Antibody variants against ribosomal protein bL12

Target, large ribosomal subunit protein bL12 of Akkermansia muciniphila: MADINKIAEELGTLTILEAADLVKLLEEKWGVSAAAPVAAAGAAAAPAEAEEEKTEFNVVLTEAGANKIAVIKAVREVKAGLGLVDAKKLVEGTPAVILEAVSKDEANAAKAKLEEAGAKVDVK

Starting antibody Fv: VH: QVQLVQSGAEVKKPGASVKVSCKASGYTFTDYVMHWVRQAPGQGLEWMGYIIPIDGEKKYNEKFRGKATMTSDTSASTAYMELSSLRSDDTAVYYCARELDSTASVLYWGQGTTVTVSS VL: DIVMTQSPSTLSASVGDRVTITCKASQDISKYLAWYQQKPGKAPKLLISDASTLQSGVPSRFSGSGSGTEFTLTISSLQPDDFATYFCQQVHSLPYTFGQGTKLEIK

Folding the sequences together gives this model.
Amino acid sequence: MADINKIAEELGTLTILEAADLVKLLEEKWGVSAAAPVAAAGAAAAPAEAEEEKTEFNVVLTEAGANKIAVIKAVREVKAGLGLVDAKKLVEGTPAVILEAVSKDEANAAKAKLEEAGAKVDVK
Amino acid sequence: QVQLVQSGAEVKKPGASVKVSCKASGYTFTDYVMHWVRQAPGQGLEWMGYIIPIDGEKKYNEKFRGKATMTSDTSASTAYMELSSLRSDDTAVYYCARELDSTASVLYWGQGTTVTVSS
Amino acid sequence: DIVMTQSPSTLSASVGDRVTITCKASQDISKYLAWYQQKPGKAPKLLISDASTLQSGVPSRFSGSGSGTEFTLTISSLQPDDFATYFCQQVHSLPYTFGQGTKLEIK
């Protein structure tokens, strides 16, 4: 029988990046999602009194702010493969959808990056 | 109509530096990203980096950090690539290339500048 | 860095043949892939962007497909003008890496 307290102490020494990597490794090894607490050992997830959980999000640039060049560059960083001309068009055409149907984590990271550049952003 | 005209071939000794120019015409220079790509003799293409002329921001392939310096002169519609501390393995053709409108792929290419480094 | 691996390295074919060149990415790059043609002594020419978008002036016998990690360039009926080296490039993440190239030889 595994000593859960000992395991918890060892996990507490990890950086956030190391913990995220471990979660991915365990998900792959066990074929489960980390969204189920304790489910990593095959425990059933608690039956959800399901709130509506969105799995796909849109990132909408609502206002570019005072520094359009910084926002244009941030848009290029969050939207893969995007050319500068089209990035400029998105920023000048607010409100603009920057990302569609992405994960919550990806949407929040994009929002943070765009807000650092001075934009206003909605995740819907 | 879009043209990228690069400076002529260069022969250099090891330890020297060289500055390749890329003069753009037929479009608004500050509206587009300029990429640099190299090709060693008989080898494939390597992406070196890009410069955004509107504010001079640069992104380098880490492989070329410290070796290559990209600059631009917006009044002359010209991008530059300077290579320092040249070695024989810097021998290559160096291309400037302008980004497509919609993607970070490159559409218009300069004719290439051959840089030869020999002792 | 995302490694782009092309196959085959060299391909010999006859005029009129259907030719397929494959490009494999070391991680998911969605559709952010370009194909270039390069003839000896010349700069590369963009054929296809976003995996499948044919560039203006490129003959319709060229097509691209794929997403994720596997991509193909197809020439439906090979012409003498298609003798060249072909490169893929990912533009998903910096640095924007190229494949090693596929030399297409026409008999």

The site on the target comprises helix residues I69, K73 and R76, a loop running from A80 to G83, and further helix residues L84, V85, D86 and K88. Antibody residues are marked HC (heavy chain) or LC (light chain), and unmarked residues belong to the target. Numbering is sequential along each chain shown.

All structures and binding effects described here are computed, and none is measured. Each mutant is made from, and compared with, the best design so far, called the incumbent.

1. Problem: Is predicted binding enhanced by HC V33->D, in CDR-H1? Solution: No, diminished. Valine rests against target L84. Aspartate instead forms a salt bridge with R76 and a hydrogen bond to the L84 backbone, and the antibody sits differently. The new polar bonds may not repay the cost of burying a charge and losing a nonpolar contact.

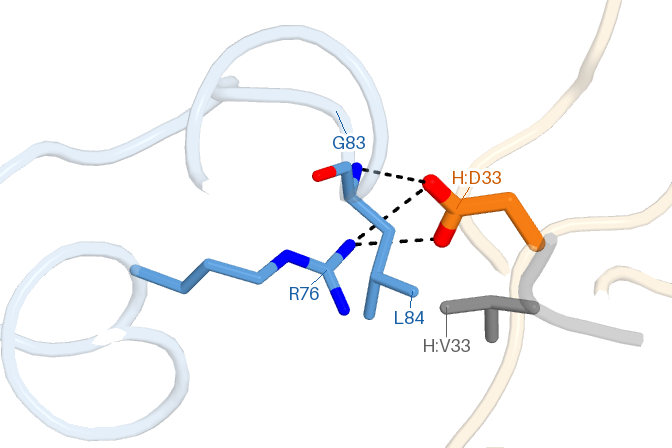
HC V33->D with target R76, G83 and L84, showing the old side chain in gray, the new one in orange and the target residues in blue. Throughout, dashed lines are the polar contacts of just the one model drawn; the text goes by what most predictions agree on, which may be fewer bonds.

2. Problem: Is the HC V106->L mutant, in CDR-H3, a stronger or weaker predicted binder than the incumbent? Solution: Neither, about on par with it. Neither side chain makes a lasting contact with the target, which probably explains why the extra carbon matters little. The substitution is not kept.

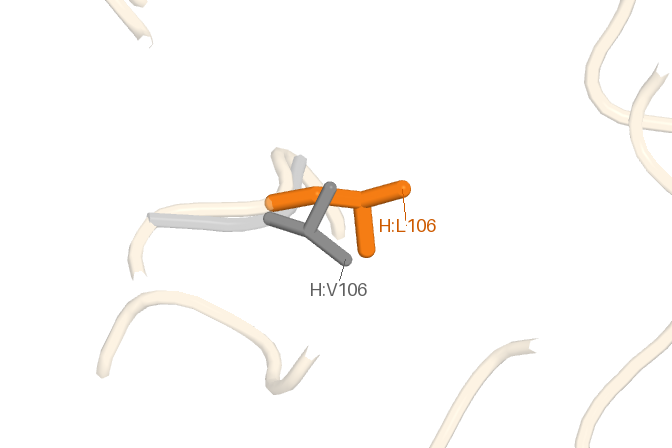
HC V106->L, with no target residue near enough to draw.

3. Problem: Is the HC Y50->K mutant, in CDR-H2, expected to bind more strongly than the incumbent? Solution: No, far more weakly. Tyrosine only grazes target R76, and the lysine mutant cannot be placed reliably on the target. Trading an aromatic ring for a positive charge beside an arginine plausibly introduces repulsion.

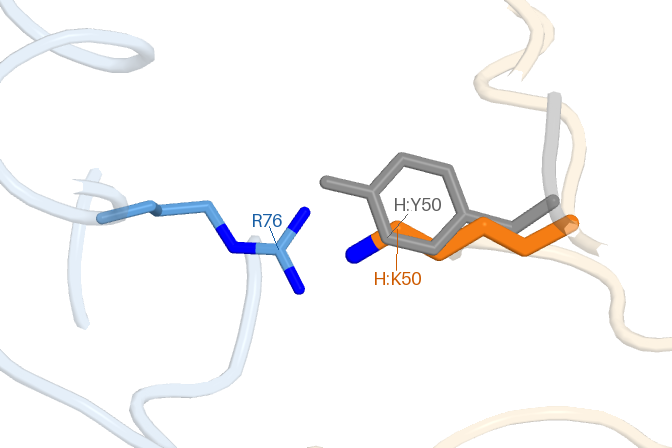
HC Y50->K with target R76.

4. Problem: Does HC V33->E, in CDR-H1, weaken or strengthen the modelled grip on the target? Solution: It weakens it greatly. Valine lies against target L84, whereas glutamate yields no dependable binding arrangement. As with aspartate, a carboxylate seems a poor replacement beside this leucine, even with R76 nearby.

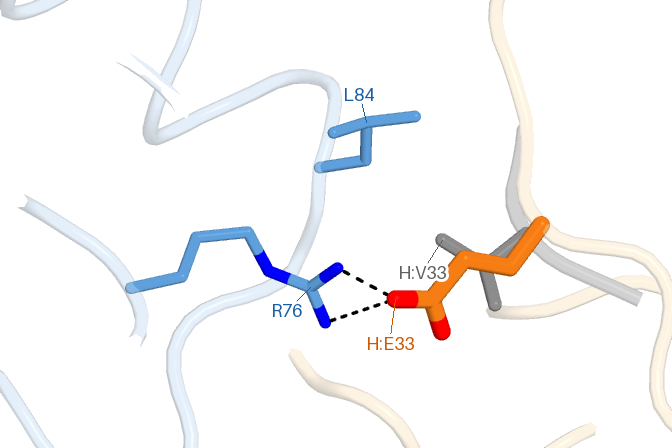
HC V33->E with target R76 and L84.

5. Problem: Is computed binding enhanced by HC D31->N, in CDR-H1? Solution: No, sharply diminished. Aspartate only brushes target L84, V85 and K88, yet with asparagine the complex becomes uncertain. Such light contacts do not explain so large a loss, although removing a negative charge near K88 may contribute.

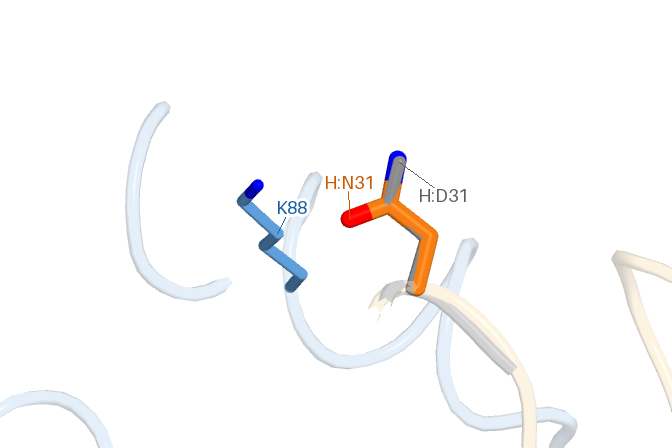
HC D31->N with target K88, the mutant overlaid on the incumbent's pose.

6. Problem: Is the HC S102->Y mutant, in CDR-H3, predicted to be a stronger or weaker binder than the incumbent? Solution: Much weaker. The serine backbone hydrogen-bonds to the backbone of target G83, while the mutant has no trustworthy placement. Main chains this close together may leave too little room for an aromatic ring.

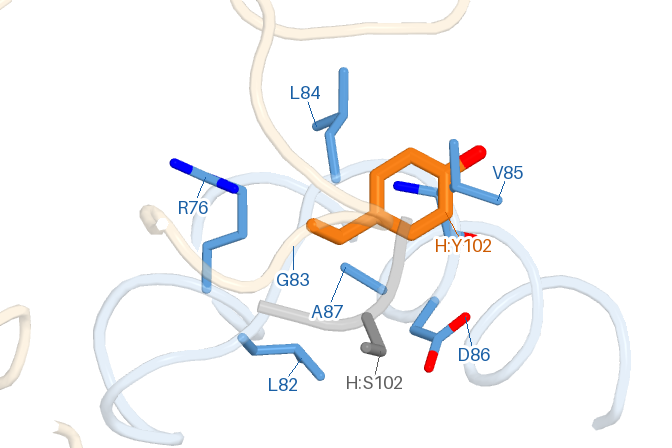
HC S102->Y with target R76 and L82 through A87, the mutant overlaid on the incumbent's pose.

7. Problem: Is the HC V33->I mutant, in CDR-H1, a stronger predicted binder than the incumbent? Solution: No, weaker. Isoleucine keeps the nonpolar, branched character that valine presents to target L84, but gives no well-defined complex. Since one added carbon also hurts, this position appears sensitive to size and shape as well as charge.

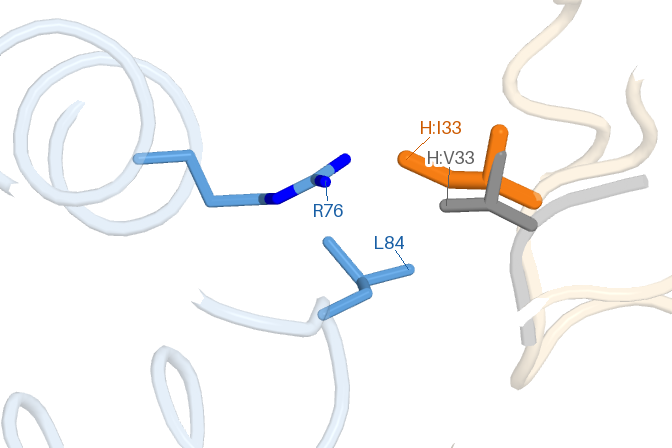
HC V33->I with target R76 and L84.

8. Problem: Does LC Y32->H, in CDR-L1, weaken or strengthen the predicted grip? Solution: It strengthens it greatly. Tyrosine sits against target A80 and G81. Histidine keeps both contacts and adds a hydrogen bond to the A80 backbone. The smaller ring probably places a polar atom where the loop's exposed main chain can use it. This mutant becomes the incumbent, and LC H32 is carried forward.

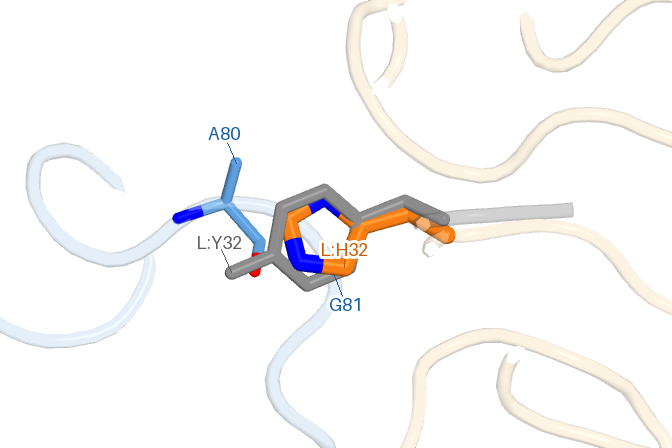
LC Y32->H with target A80 and G81.

9. Problem: Is modelled binding enhanced by HC L100->I, in CDR-H3? Solution: No, diminished. Leucine makes glancing contact with target G83, and isoleucine has no consistent contact. That small difference explains little, though branching closer to the backbone might disturb the shape of CDR-H3.

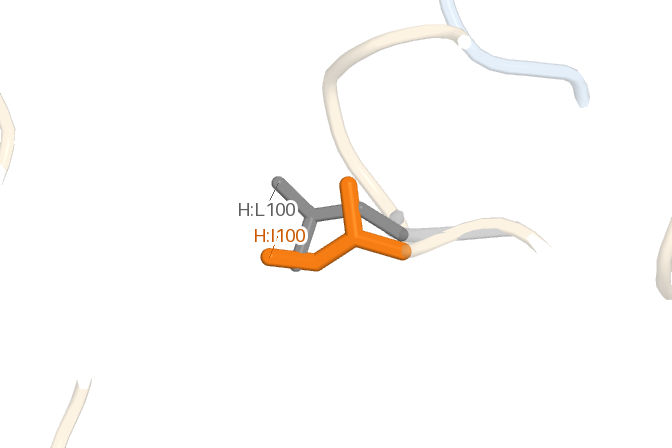
HC L100->I, with no target residue near enough to draw.

10. Problem: Is the HC S102->D mutant, in CDR-H3, expected to be a stronger or weaker binder than the incumbent? Solution: Far weaker. Serine pairs its backbone with that of target G83, but aspartate leaves the binding geometry unresolved. Repulsion from nearby D86 is one possible cause. Taken with the tyrosine result, this suggests a need for a small, uncharged residue.

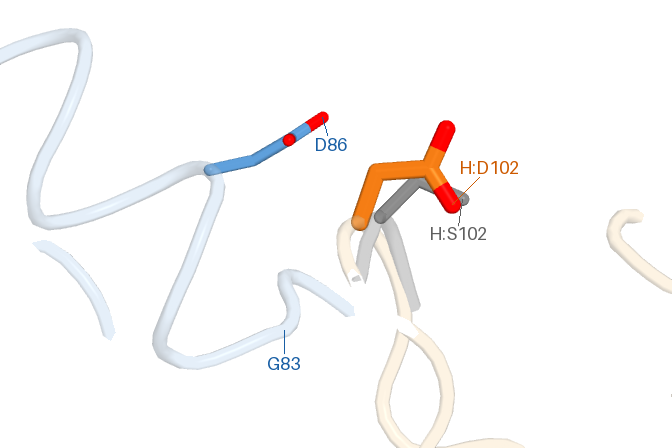
HC S102->D with target G83 and D86, the mutant overlaid on the incumbent's pose.

11. Problem: Is the LC H92->D mutant, in CDR-L3, computed to bind more strongly than the incumbent? Solution: No, much more weakly. Histidine leans on target A80, whereas aspartate merely skims N67. Elsewhere, HC I52 loses contact with K73 and LC H32 with G81, while HC E57 no longer lies near the like-charged E77. Changes across both chains suggest that the histidine helps seat the whole antibody.

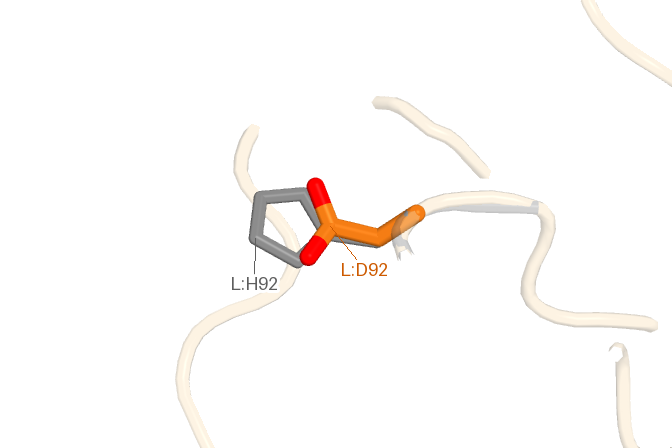
LC H92->D, with the incumbent overlaid on the mutant's pose and no target residue near enough to draw.

12. Problem: Does HC A104->L, in CDR-H3, weaken or strengthen the computed grip? Solution: It weakens it severely. Alanine makes a main-chain hydrogen bond with the backbone of target G81, and no convincing complex emerges with leucine. The larger side chain likely crowds the target loop and prevents that close approach.

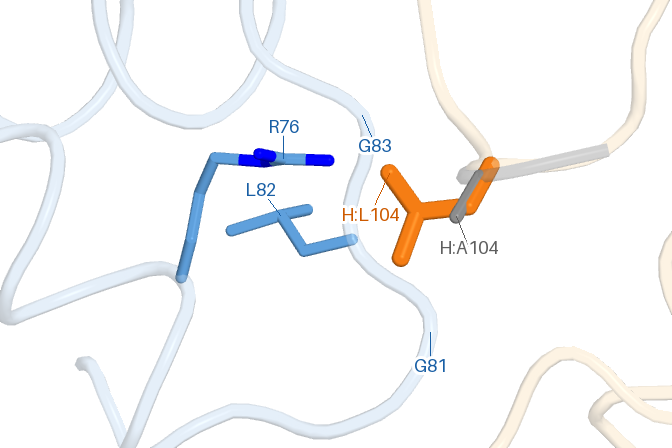
HC A104->L with target R76, G81, L82 and G83, the mutant overlaid on the incumbent's pose.

13. Problem: With LC H32 now present, is predicted binding enhanced by HC V33->D, in CDR-H1? Solution: No, greatly diminished. This time aspartate retains valine's contact with target L84 and adds a salt bridge to R76. However, the incumbent's hydrogen bond from HC Y50 to R76 disappears, as do the contact of LC H32 with G81 and the proximity of HC E57 to E77. The salt bridge appears to cost more than it brings, and aspartate loses in both backgrounds.

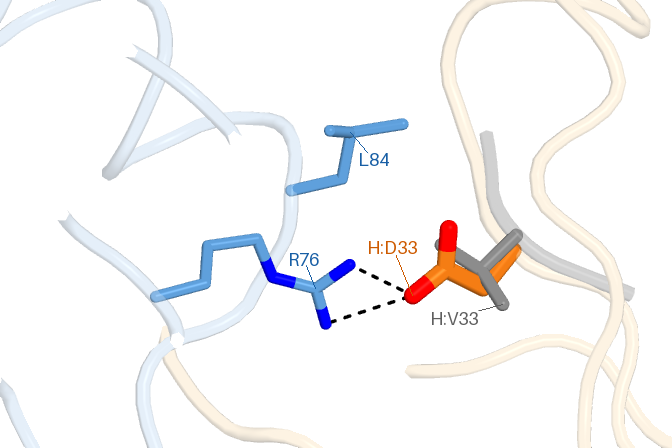
HC V33->D with target R76 and L84.

14. Problem: Is the HC E57->D mutant, in CDR-H2, a stronger or weaker predicted binder than the incumbent? Solution: Stronger. Glutamate lies along target K73 and forms a salt bridge with it, but also comes close to the negative E77. The shorter aspartate keeps only the salt bridge. Relief from repulsion probably outweighs the lost packing, and this mutant becomes the incumbent.

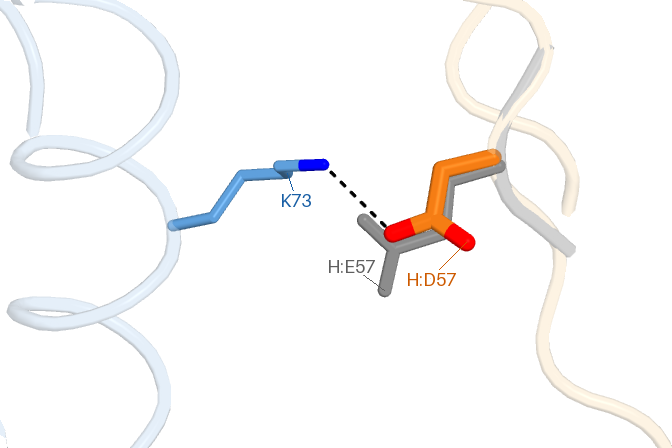
HC E57->D with target K73.

The best design overall carries LC Y32->H and HC E57->D. It is predicted to bind far better than the start, and its interface is modelled with confidence.

Final design: VH: QVQLVQSGAEVKKPGASVKVSCKASGYTFTDYVMHWVRQAPGQGLEWMGYIIPIDGDKKYNEKFRGKATMTSDTSASTAYMELSSLRSDDTAVYYCARELDSTASVLYWGQGTTVTVSS VL: DIVMTQSPSTLSASVGDRVTITCKASQDISKHLAWYQQKPGKAPKLLISDASTLQSGVPSRFSGSGSGTEFTLTISSLQPDDFATYFCQQVHSLPYTFGQGTKLEIK

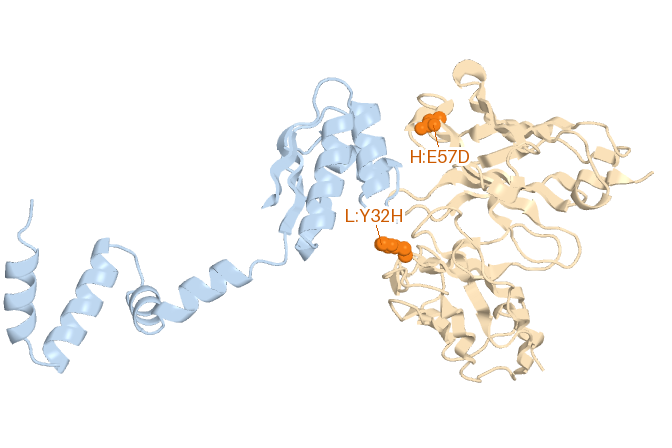
The whole final complex, with the target in pale blue, the antibody in pale orange and the side chains that differ from the start as orange spheres.

The predictions favor a binder that fits closely against the target's backbone from A80 to D86. The main chains of HC D101, HC S102 and HC A104 hydrogen-bond to D86, G83 and G81 respectively, and that of LC V91 also bonds to G81. Small, uncharged side chains are preferred at HC 102 and HC 104. Histidine is favored at LC 32, where it bonds to the A80 backbone, and at LC 92, where it rests on the same residue.

On the helices, the predictions favor snug packing: valine at HC 33 against L84, tyrosine at HC 32 against V85, and isoleucines at HC 52 and HC 54 against K73 and I69. The target's positive charges take acidic or hydrogen-bonding partners, with HC D55 and the short HC D57 meeting K73, and HC E99 and HC Y50 meeting R76. HC D31 and HC L100 are worth keeping despite their faint contacts.

The predictions disfavor charge or added bulk at HC 33, a positive charge at HC 50, large residues at HC 102 or HC 104, an acid at HC 102 or LC 92, and an acid at HC 57 long enough to approach E77.